Substitutions in a minibinder against a Thermoactinomyces MaoC-like protein

The target is a MaoC-like domain-containing protein from Thermoactinomyces.

Target sequence: MDFGKLVTTGKGWNEIQVGDGIQVKKKVILRDIFAYLGAADDCNPIYLKESYAAQTRYRQVIVPSGLIVSWISALISSELPGPGSVVKEIRLSFPETFHPENEISFSLTVKDKNPADRNITLQVLVTGDARTIAEGEIDVLPPQPLNPMMDNLLDNF

Starting binder sequence: SQEEMERELERAARAQGYNPALYEIAVSAYEQLALAQEKRRATGGLESEKDRRIRESYEFFLDQYPPFKEVVERALAAR

Co-folded model of the target and the binder:
Amino acid sequence: MDFGKLVTTGKGWNEIQVGDGIQVKKKVILRDIFAYLGAADDCNPIYLKESYAAQTRYRQVIVPSGLIVSWISALISSELPGPGSVVKEIRLSFPETFHPENEISFSLTVKDKNPADRNITLQVLVTGDARTIAEGEIDVLPPQPLNPMMDNLLDNF
Amino acid sequence: SQEEMERELERAARAQGYNPALYEIAVSAYEQLALAQEKRRATGGLESEKDRRIRESYEFFLDQYPPFKEVVERALAAR
């Protein structure tokens, strides 16, 4: 990784095709969960306290849905469409829970492009241990070309 | 005592402006690291890869928050 590198811009609307996709795997470790809990000030014991979780139907602590959303958002920001993307709407369900210290897989695929608002719709599927952890759709506005002329607009007034 | 250690953690959190979730993670770090010590004593020092990652995650958290780390490590050493 090259620290201090200039910011790159992701794929614009015209560079994206229906069917474009990414698939990413990662291992969810407690370190990630602690970062999320601290950032959100999330004190829900089902995410942290094994003795509490053991008394619930889940039997073990579970990975926060918010952390899963944050990873999906990061993939949109870094890979598809990439830097400059703006999430417009998230429509996800979380059919099954997931436990830490296991592998989770993310699949994002361009399902549709809307010419009117220049959004794309991503199909999202998150799986682990052959279970569906999250699924649904996200609408994203892809990055637009940077416009250096806007910095000079005041010079013309 | 654990109650005393928890009061020290709370004082540290308030002094630093750390939020309640960070305090709760620090309490959990003490509990889980203490269990890891007991498990190691009971098994002659054996530790699975999963248990090592869990322990390291708590240790990494404490490294990020020195006021918590000082309290937790002192309490663990007194065991």
């Amino acid at each position: 990784m090259d620290f201090g590198k200039l910011v790159t811009t992701g794929k614009g609307w015209n560079e994206i095709q229906v069917g474009d996709g990414i698939q990413v795997k990662k291992k969810v470790i407690l370190r990630d969960i602690f970062a999320y809990l601290g950032a959100a000030d999330d004190c829900n014991p089902i995410y942290l306290k094994e003795s509490y979780a053991a008394q619930t139907r889940y039997r073990q602590v579970i990975v926060p849905s918010g952390l899963i959303v944050s990873w999906i958002s990061a993939l949109i920001s870094s890979e598809l469409p990439g830097p400059g993307s703006v999430v417009k709407e998230i429509r996800l369900s979380f059919p099954e829970t997931f436990h830490p210290e296991n592998e989770i897989s993310f699949s994002l695929t361009v399902k549709d492009k809307n010419p009117a608002d220049r959004n794309i719709t991503l199909q999202v599927l998150v799986t682990g241990d052959a279970r569906t952890i999250a699924e649904g759709e996200i609408d994203v506005l892809p990055p637009q070309p940077l416009n250096p002329m806007m910095d000079n607009l005041l010079d013309n007034f | 005592s654990q109650e005393e250690m928890e009061r020290e953690l709370e004082r540290a959190a308030r002094a630093q402006g750390y939020n309640p979730a960070l305090y709760e993670i620090a309490v959990s770090a003490y509990e889980q690291l203490a269990l890891a010590q007991e498990k190691r004593r009971a098994t002659g020092g054996l530790e699975s890869e999963k248990d090592r990652r869990i322990r390291e995650s708590y240790e990494f958290f404490l490294d990020q928050y020195p006021p918590f780390k000082e309290v937790v490590e002192r309490a663990l050493a007194a065991r």

All structures and binding effects described here are model predictions, and experiments might show something different.

(1) The first variant combines E24F and F60E. In the starting binder, which serves as the baseline, E24 on helix 2 forms a salt bridge with target K49, and F60 on helix 3 lies against target R31. In the prediction, the double mutant looks like a wash, and the baseline stands. F24 rests on target C43, and E60 pairs with target R31. Target K49 loses its hydrogen bond to binder S28 but gains a salt bridge to binder E31. These exchanges may simply offset one another.

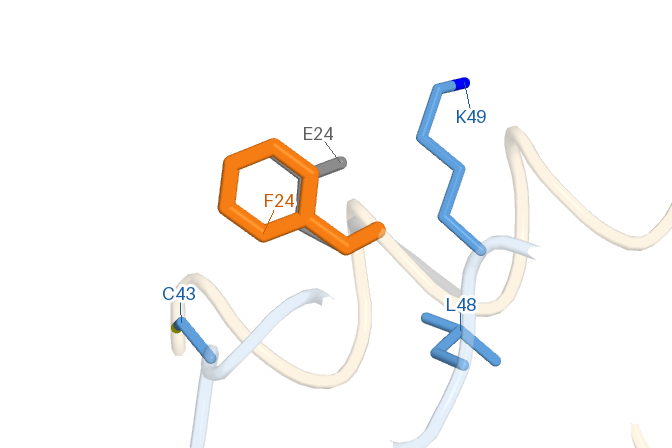
E24F beside target C43, L48 and K49, with the old side chain in gray, the new one in orange and target residues in blue. Only one of the repeated predictions is pictured each time, with dashes for its possible hydrogen bonds; only those that persist from model to model count as bonds in the text.

(2) R53S replaces a helix 3 arginine that forms a salt bridge with target E101 and lies against the positively charged target K27. The predicted interaction benefits greatly, and this variant becomes the baseline. S53 hydrogen-bonds to target E101 and no longer meets target K27. The likely advantage is that a short, neutral side chain can engage the acid without bringing a positive charge up to the lysine.

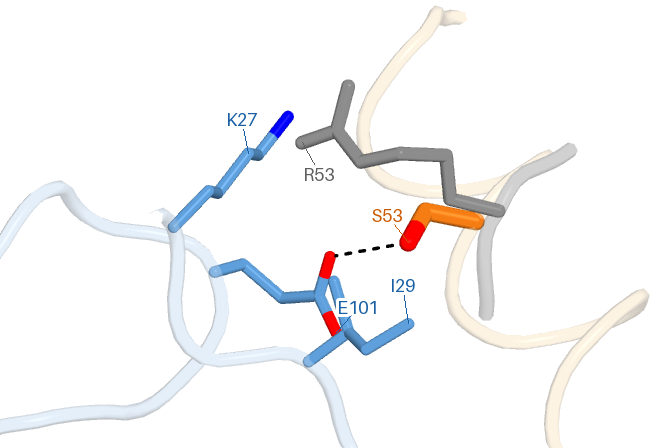
R53S with target K27, I29 and E101.

(3) Y58S changes a helix 3 tyrosine that sits against target L30 and F34. The substitution is predicted to weaken affinity and is not kept. S58 only grazes target F34. Elsewhere, binder L22 leaves target G38 and binder S28 loses its hydrogen bond to target K49, although binder I25 gains contact with target L37. Serine is probably too small and polar to cover the hydrophobic surface beneath the ring.

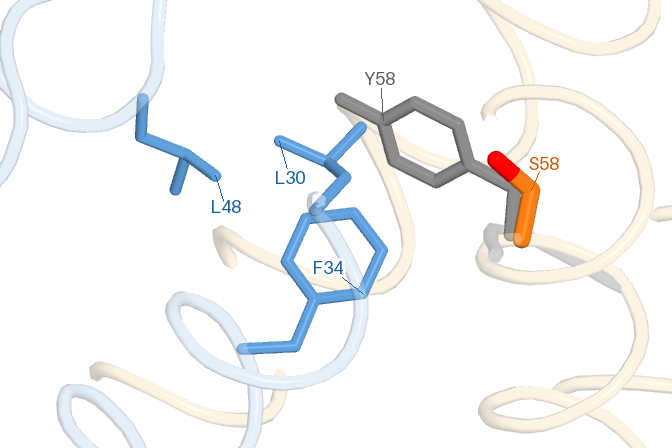
Y58S with target L30, F34 and L48.

(4) V27I enlarges a helix 2 valine that has only glancing contact with target K49. The mutant looks about equal to the baseline in the model, so valine stays. I27 touches the same lysine just as lightly, which suggests that the extra carbon finds little to bury.

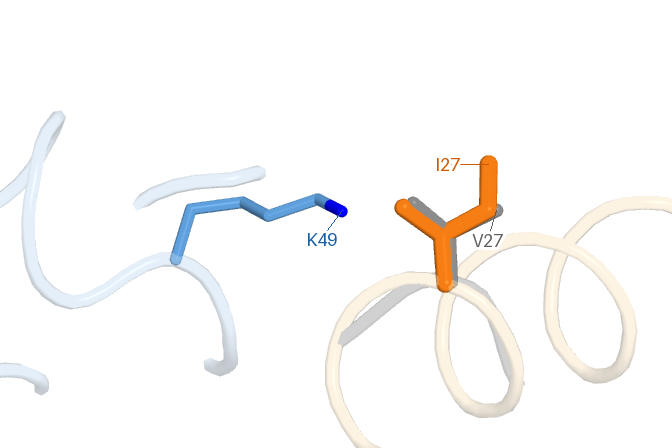
V27I with target K49.

(5) S28Q and S57H replace two serines together. S28 on helix 2 contacts target L48 and hydrogen-bonds to target K49, while S57 on helix 3 fits against target L30 and R31 and hydrogen-bonds to the latter's backbone. The modelled interaction suffers severely, and both serines are retained. The variant has no reliably predicted binding arrangement, so its contacts cannot be read. Larger side chains may crowd the interface, but the pair does not reveal which substitution is responsible.

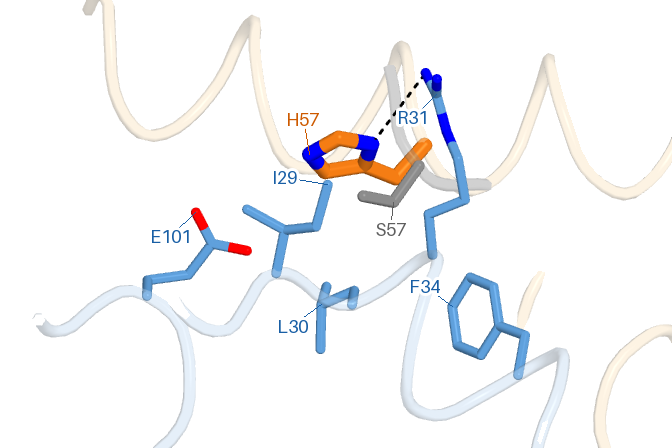
S57H with target I29, L30, R31, F34 and E101.

(6) E24N and Y58W alter the glutamate paired with target K49 and the tyrosine covering target L30 and F34. Together they are expected to lower affinity, and neither is adopted. N24 merely brushes target C43 and L48, whereas W58 keeps both of the tyrosine's partners and adds target L48. Target K49 again trades its bond to binder S28 for a salt bridge to binder E31. The cost could come from losing the E24 charge or from accommodating the larger ring. In either case, wider hydrophobic contact does not guarantee a better design.

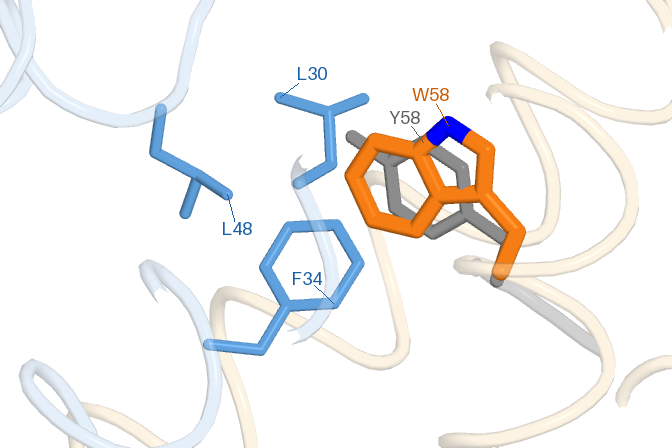
Y58W with target L30, F34 and L48.

(7) E31Q removes the charge from a helix 2 glutamate that only just reaches target K49 in the baseline. The computed result looks like a draw, and E31 remains. Q31 has no persistent contact with the target, while binder E24 now also packs against target K49. With E24 available to pair with that lysine, a second acid appears dispensable.

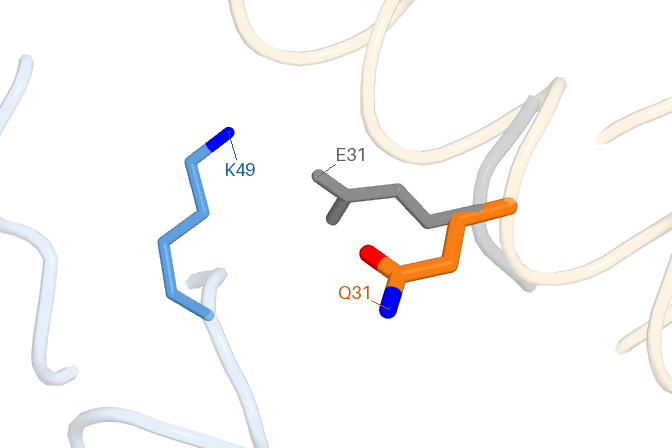
E31Q with target K49.

(8) S53E replaces the serine that hydrogen-bonds to target E101. The predicted interaction suffers, so the baseline keeps serine. E53 forms a salt bridge with target K27 but sits close to the like charge of target E101. This mirrors the original arginine: next to a lysine and a glutamate, a long side chain of either charge probably attracts one and repels the other.

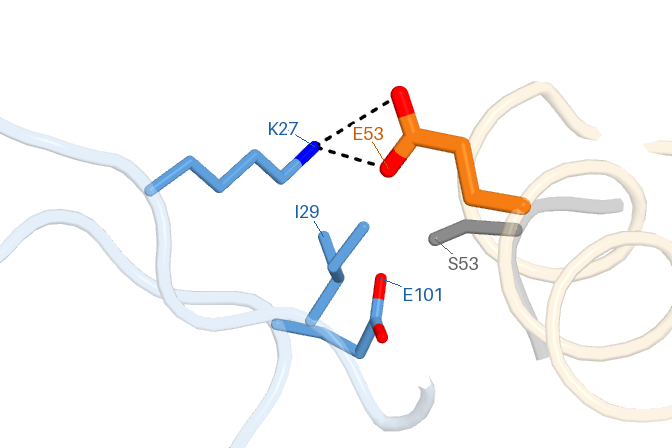
S53E with target K27, I29 and E101.

(9) S57M changes the serine that lies against target L30 and R31 and bonds to the backbone there. Predicted affinity falls sharply, and the variant is set aside. The model cannot place this binder on the target with confidence. Methionine is longer than serine and lacks its hydroxyl, so crowding and loss of the hydrogen bond are both plausible causes.

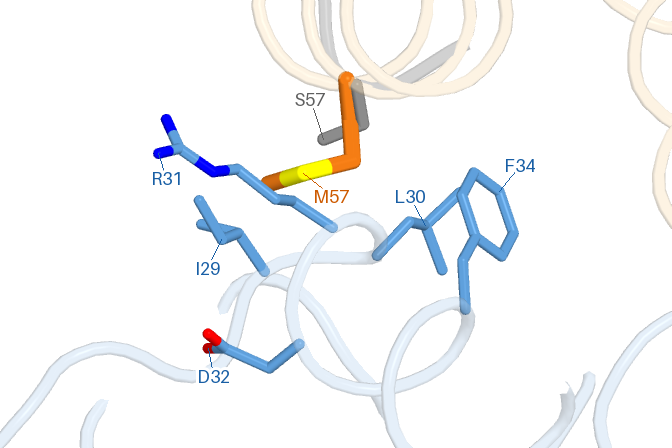
S57M laid onto the baseline's pose, with target I29, L30, R31, D32 and F34.

(10) Y18F and Y58A replace a loop tyrosine with no lasting target contact and the helix 3 tyrosine on target L30 and F34. In the model, this mutant looks like a step backward, and it is dropped. F18 stays unengaged, and A58 scarcely reaches target F34. The changes at binder L22, I25 and S28 seen with Y58S recur, and binder I54 also loses contact with target L30. The resemblance points to the missing ring at position 58, although Y18F is not tested alone.

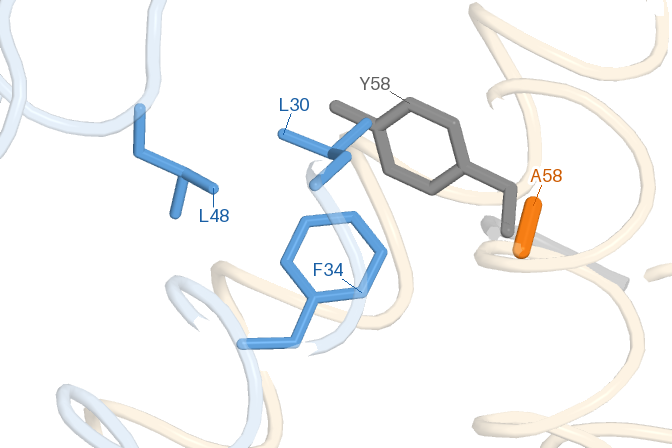
Y58A with target L30, F34 and L48.

(11) Q32K puts a positive charge on helix 2, where the glutamine lightly touches target E50. The computed interaction suffers, and Q32 is kept. K32 forms no stable contact with that acid or any other target residue. The contacts do not explain the decline.

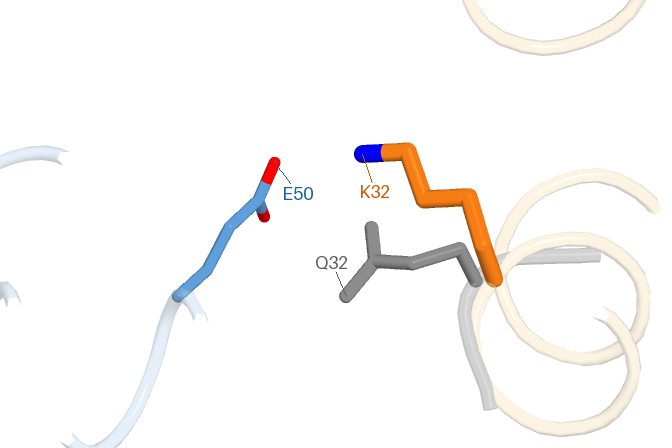
Q32K with target E50.

(12) S57Q places a longer polar side chain where serine meets target L30 and R31. It is predicted to weaken affinity greatly and is rejected. Q57 packs against target I29 and R31 and hydrogen-bonds to target E101 and the backbones of target L30 and R31. However, binder K50 and S53 both lose their contacts with target E101. Glutamine seems to make its bonds at its neighbors' expense, and together with S57M this suggests that the site has room only for a small residue.

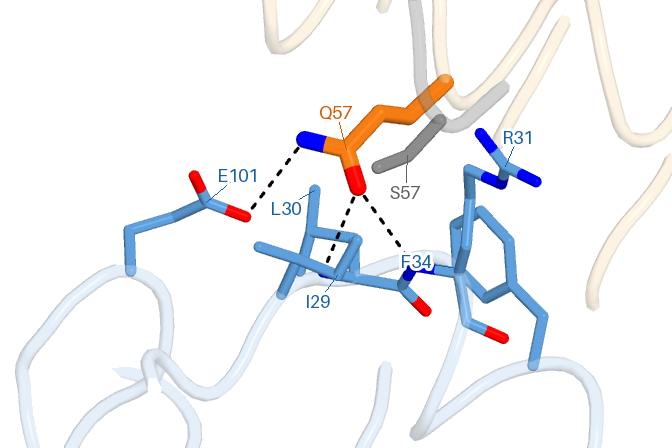
S57Q with target I29, L30, R31, F34 and E101.

(13) F61L exchanges one hydrophobic residue for another on helix 3, where the phenylalanine rests against target F34. The mutant looks like a long step backward in the prediction, and F61 stays. No dependable model of the complex emerges. Leucine may lack the reach and flat aromatic surface needed to meet the target's ring.

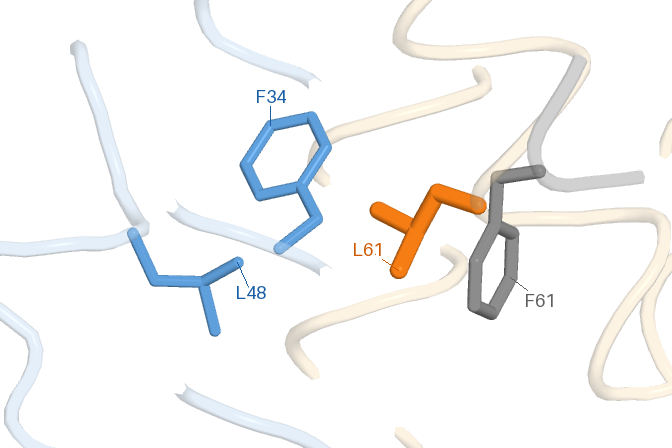
F61L with target F34 and L48.

(14) Q2R and S53R change a helix 1 glutamine that makes no regular target contact and the serine bonded to target E101. The modelled interaction suffers heavily, and the baseline is unchanged. R2 does not engage the target, while R53 recovers both its salt bridge with target E101 and its close approach to target K27. Because variant 2 isolates the reverse substitution, arginine at position 53 is the likely cause.

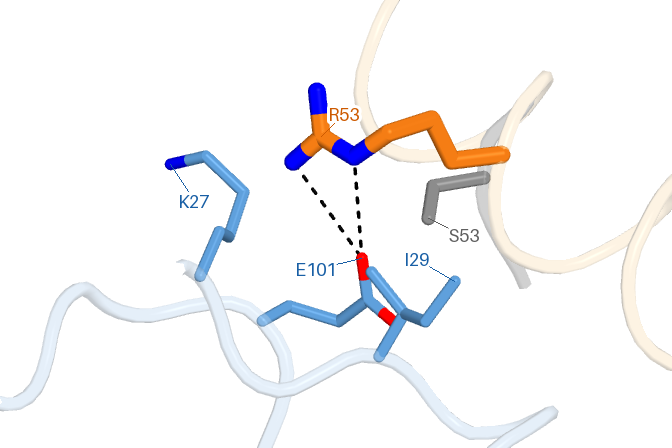
S53R with target K27, I29 and E101.

(15) N19Q lengthens a loop asparagine that contacts target D41 and hydrogen-bonds to the backbone of target G38. It leaves predicted affinity about as it is and is not carried forward. Q19 keeps the contact but loses the hydrogen bond, while binder I25 picks up target L37. Either the bond contributes little or the added packing makes up for it.

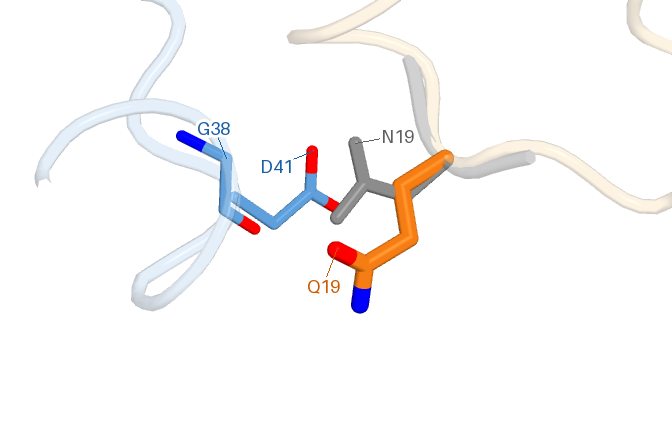
N19Q with target G38 and D41.

(16) S53N and F60L alter the serine bonded to target E101 and the phenylalanine lying on target R31. As modelled, the mutant looks like a major setback, and neither substitution is kept. N53 only skims target K27 and E101, whereas L60 still packs against target R31. Loss of the serine's hydrogen bond may matter, in which case neutrality alone is not enough at position 53, but a cost from the leucine cannot be excluded.

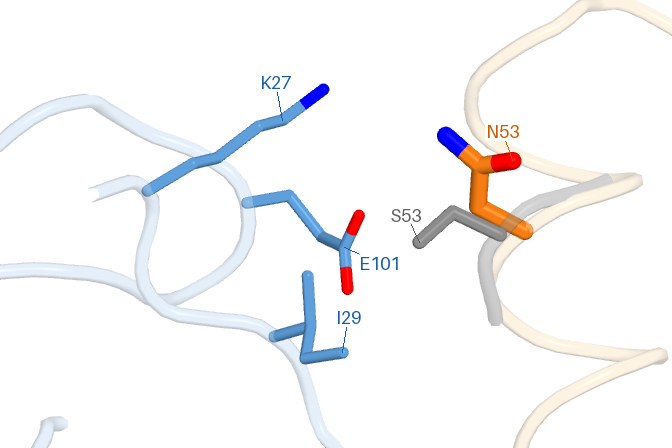
S53N with target K27, I29 and E101.

(17) P20R and L46E replace a proline at the start of helix 2, in faint contact with target D41 and C43, and a loop leucine with no sustained target contact. The predicted interaction benefits, and both substitutions join R53S in a new baseline. R20 hydrogen-bonds through its backbone to target D41 and packs against target C43, binder A21 gains contact with target L37, and E46 remains unengaged. Proline lacks a backbone NH, so replacing it plausibly supplies a donor for the aspartate. The contacts thus point to position 20, though the two substitutions are not separated.

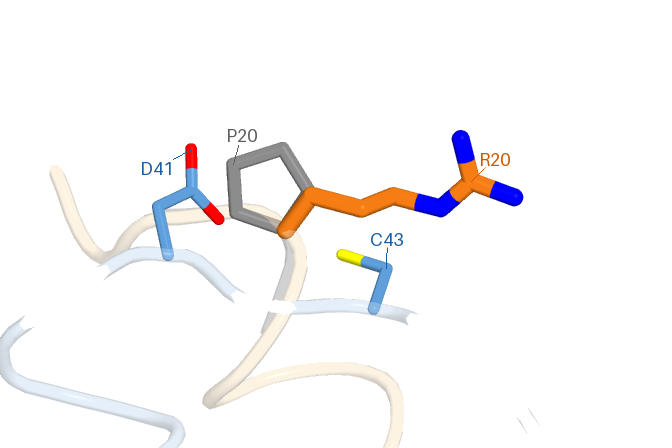
P20R with target D41 and C43.

(18) S57F introduces an aromatic ring in place of the serine on target L30 and R31. It is expected to weaken affinity greatly relative to the new baseline, and serine is retained. The binder's position on the target becomes uncertain. As with methionine and glutamine, the likeliest explanation is too much bulk close to the target's backbone.

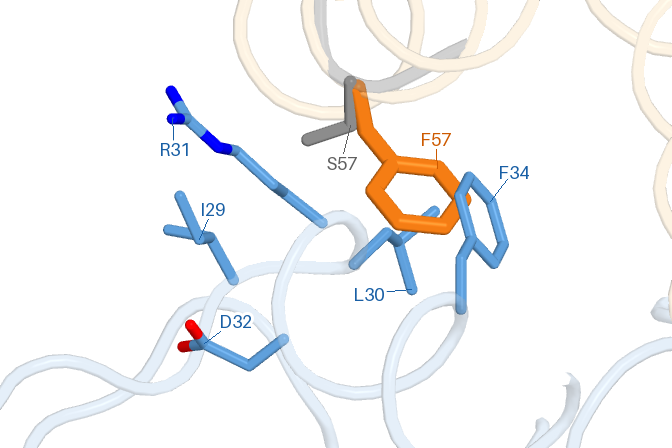
S57F laid onto the baseline's pose, with target I29, L30, R31, D32 and F34.

The best design overall is variant 17, which carries P20R, L46E and R53S. It is predicted to bind far better than the starting binder, and its interface is modelled with confidence.

Final binder sequence: SQEEMERELERAARAQGYNRALYEIAVSAYEQLALAQEKRRATGGEESEKDRSIRESYEFFLDQYPPFKEVVERALAAR

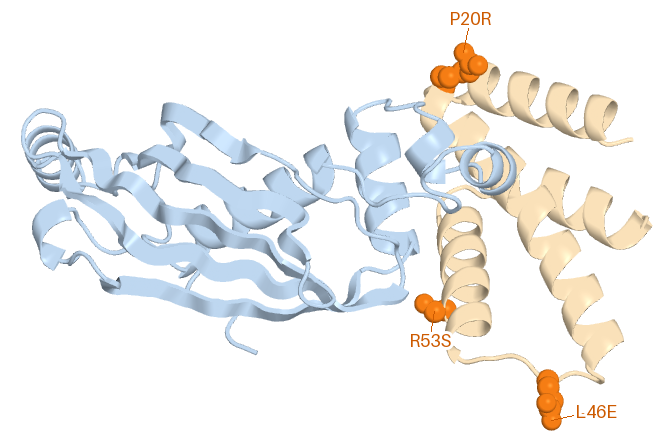
The whole final complex, with the target in pale blue, the binder in pale orange and the side chains that differ from the start as orange spheres.

The predictions favor a binder that covers the hydrophobic surface of target L30, F34 and L48. Binder Y58 and F61 supply aromatic rings there, supported by I25 and I54. Leucine is a poor substitute at position 61, and every variant that shrinks or enlarges Y58 fares worse. Nearby, the predictions favor serine at binder positions 53 and 57, the first bonding to target E101 and the second to the backbone of target R31. A charge of either sign at 53 and added bulk at 57 are best avoided.

At the start of helix 2, the favored design offers target D41 backbone hydrogen bonds from binder positions 20 and 21, which argues against proline at 20. Farther along, binder E24, S28 and E31 give target K49 acidic and polar partners, although E31 appears replaceable. Conservative substitutions at binder positions 19 and 27 make little predicted difference, while lysine at 32 is disfavored despite the nearby target E50.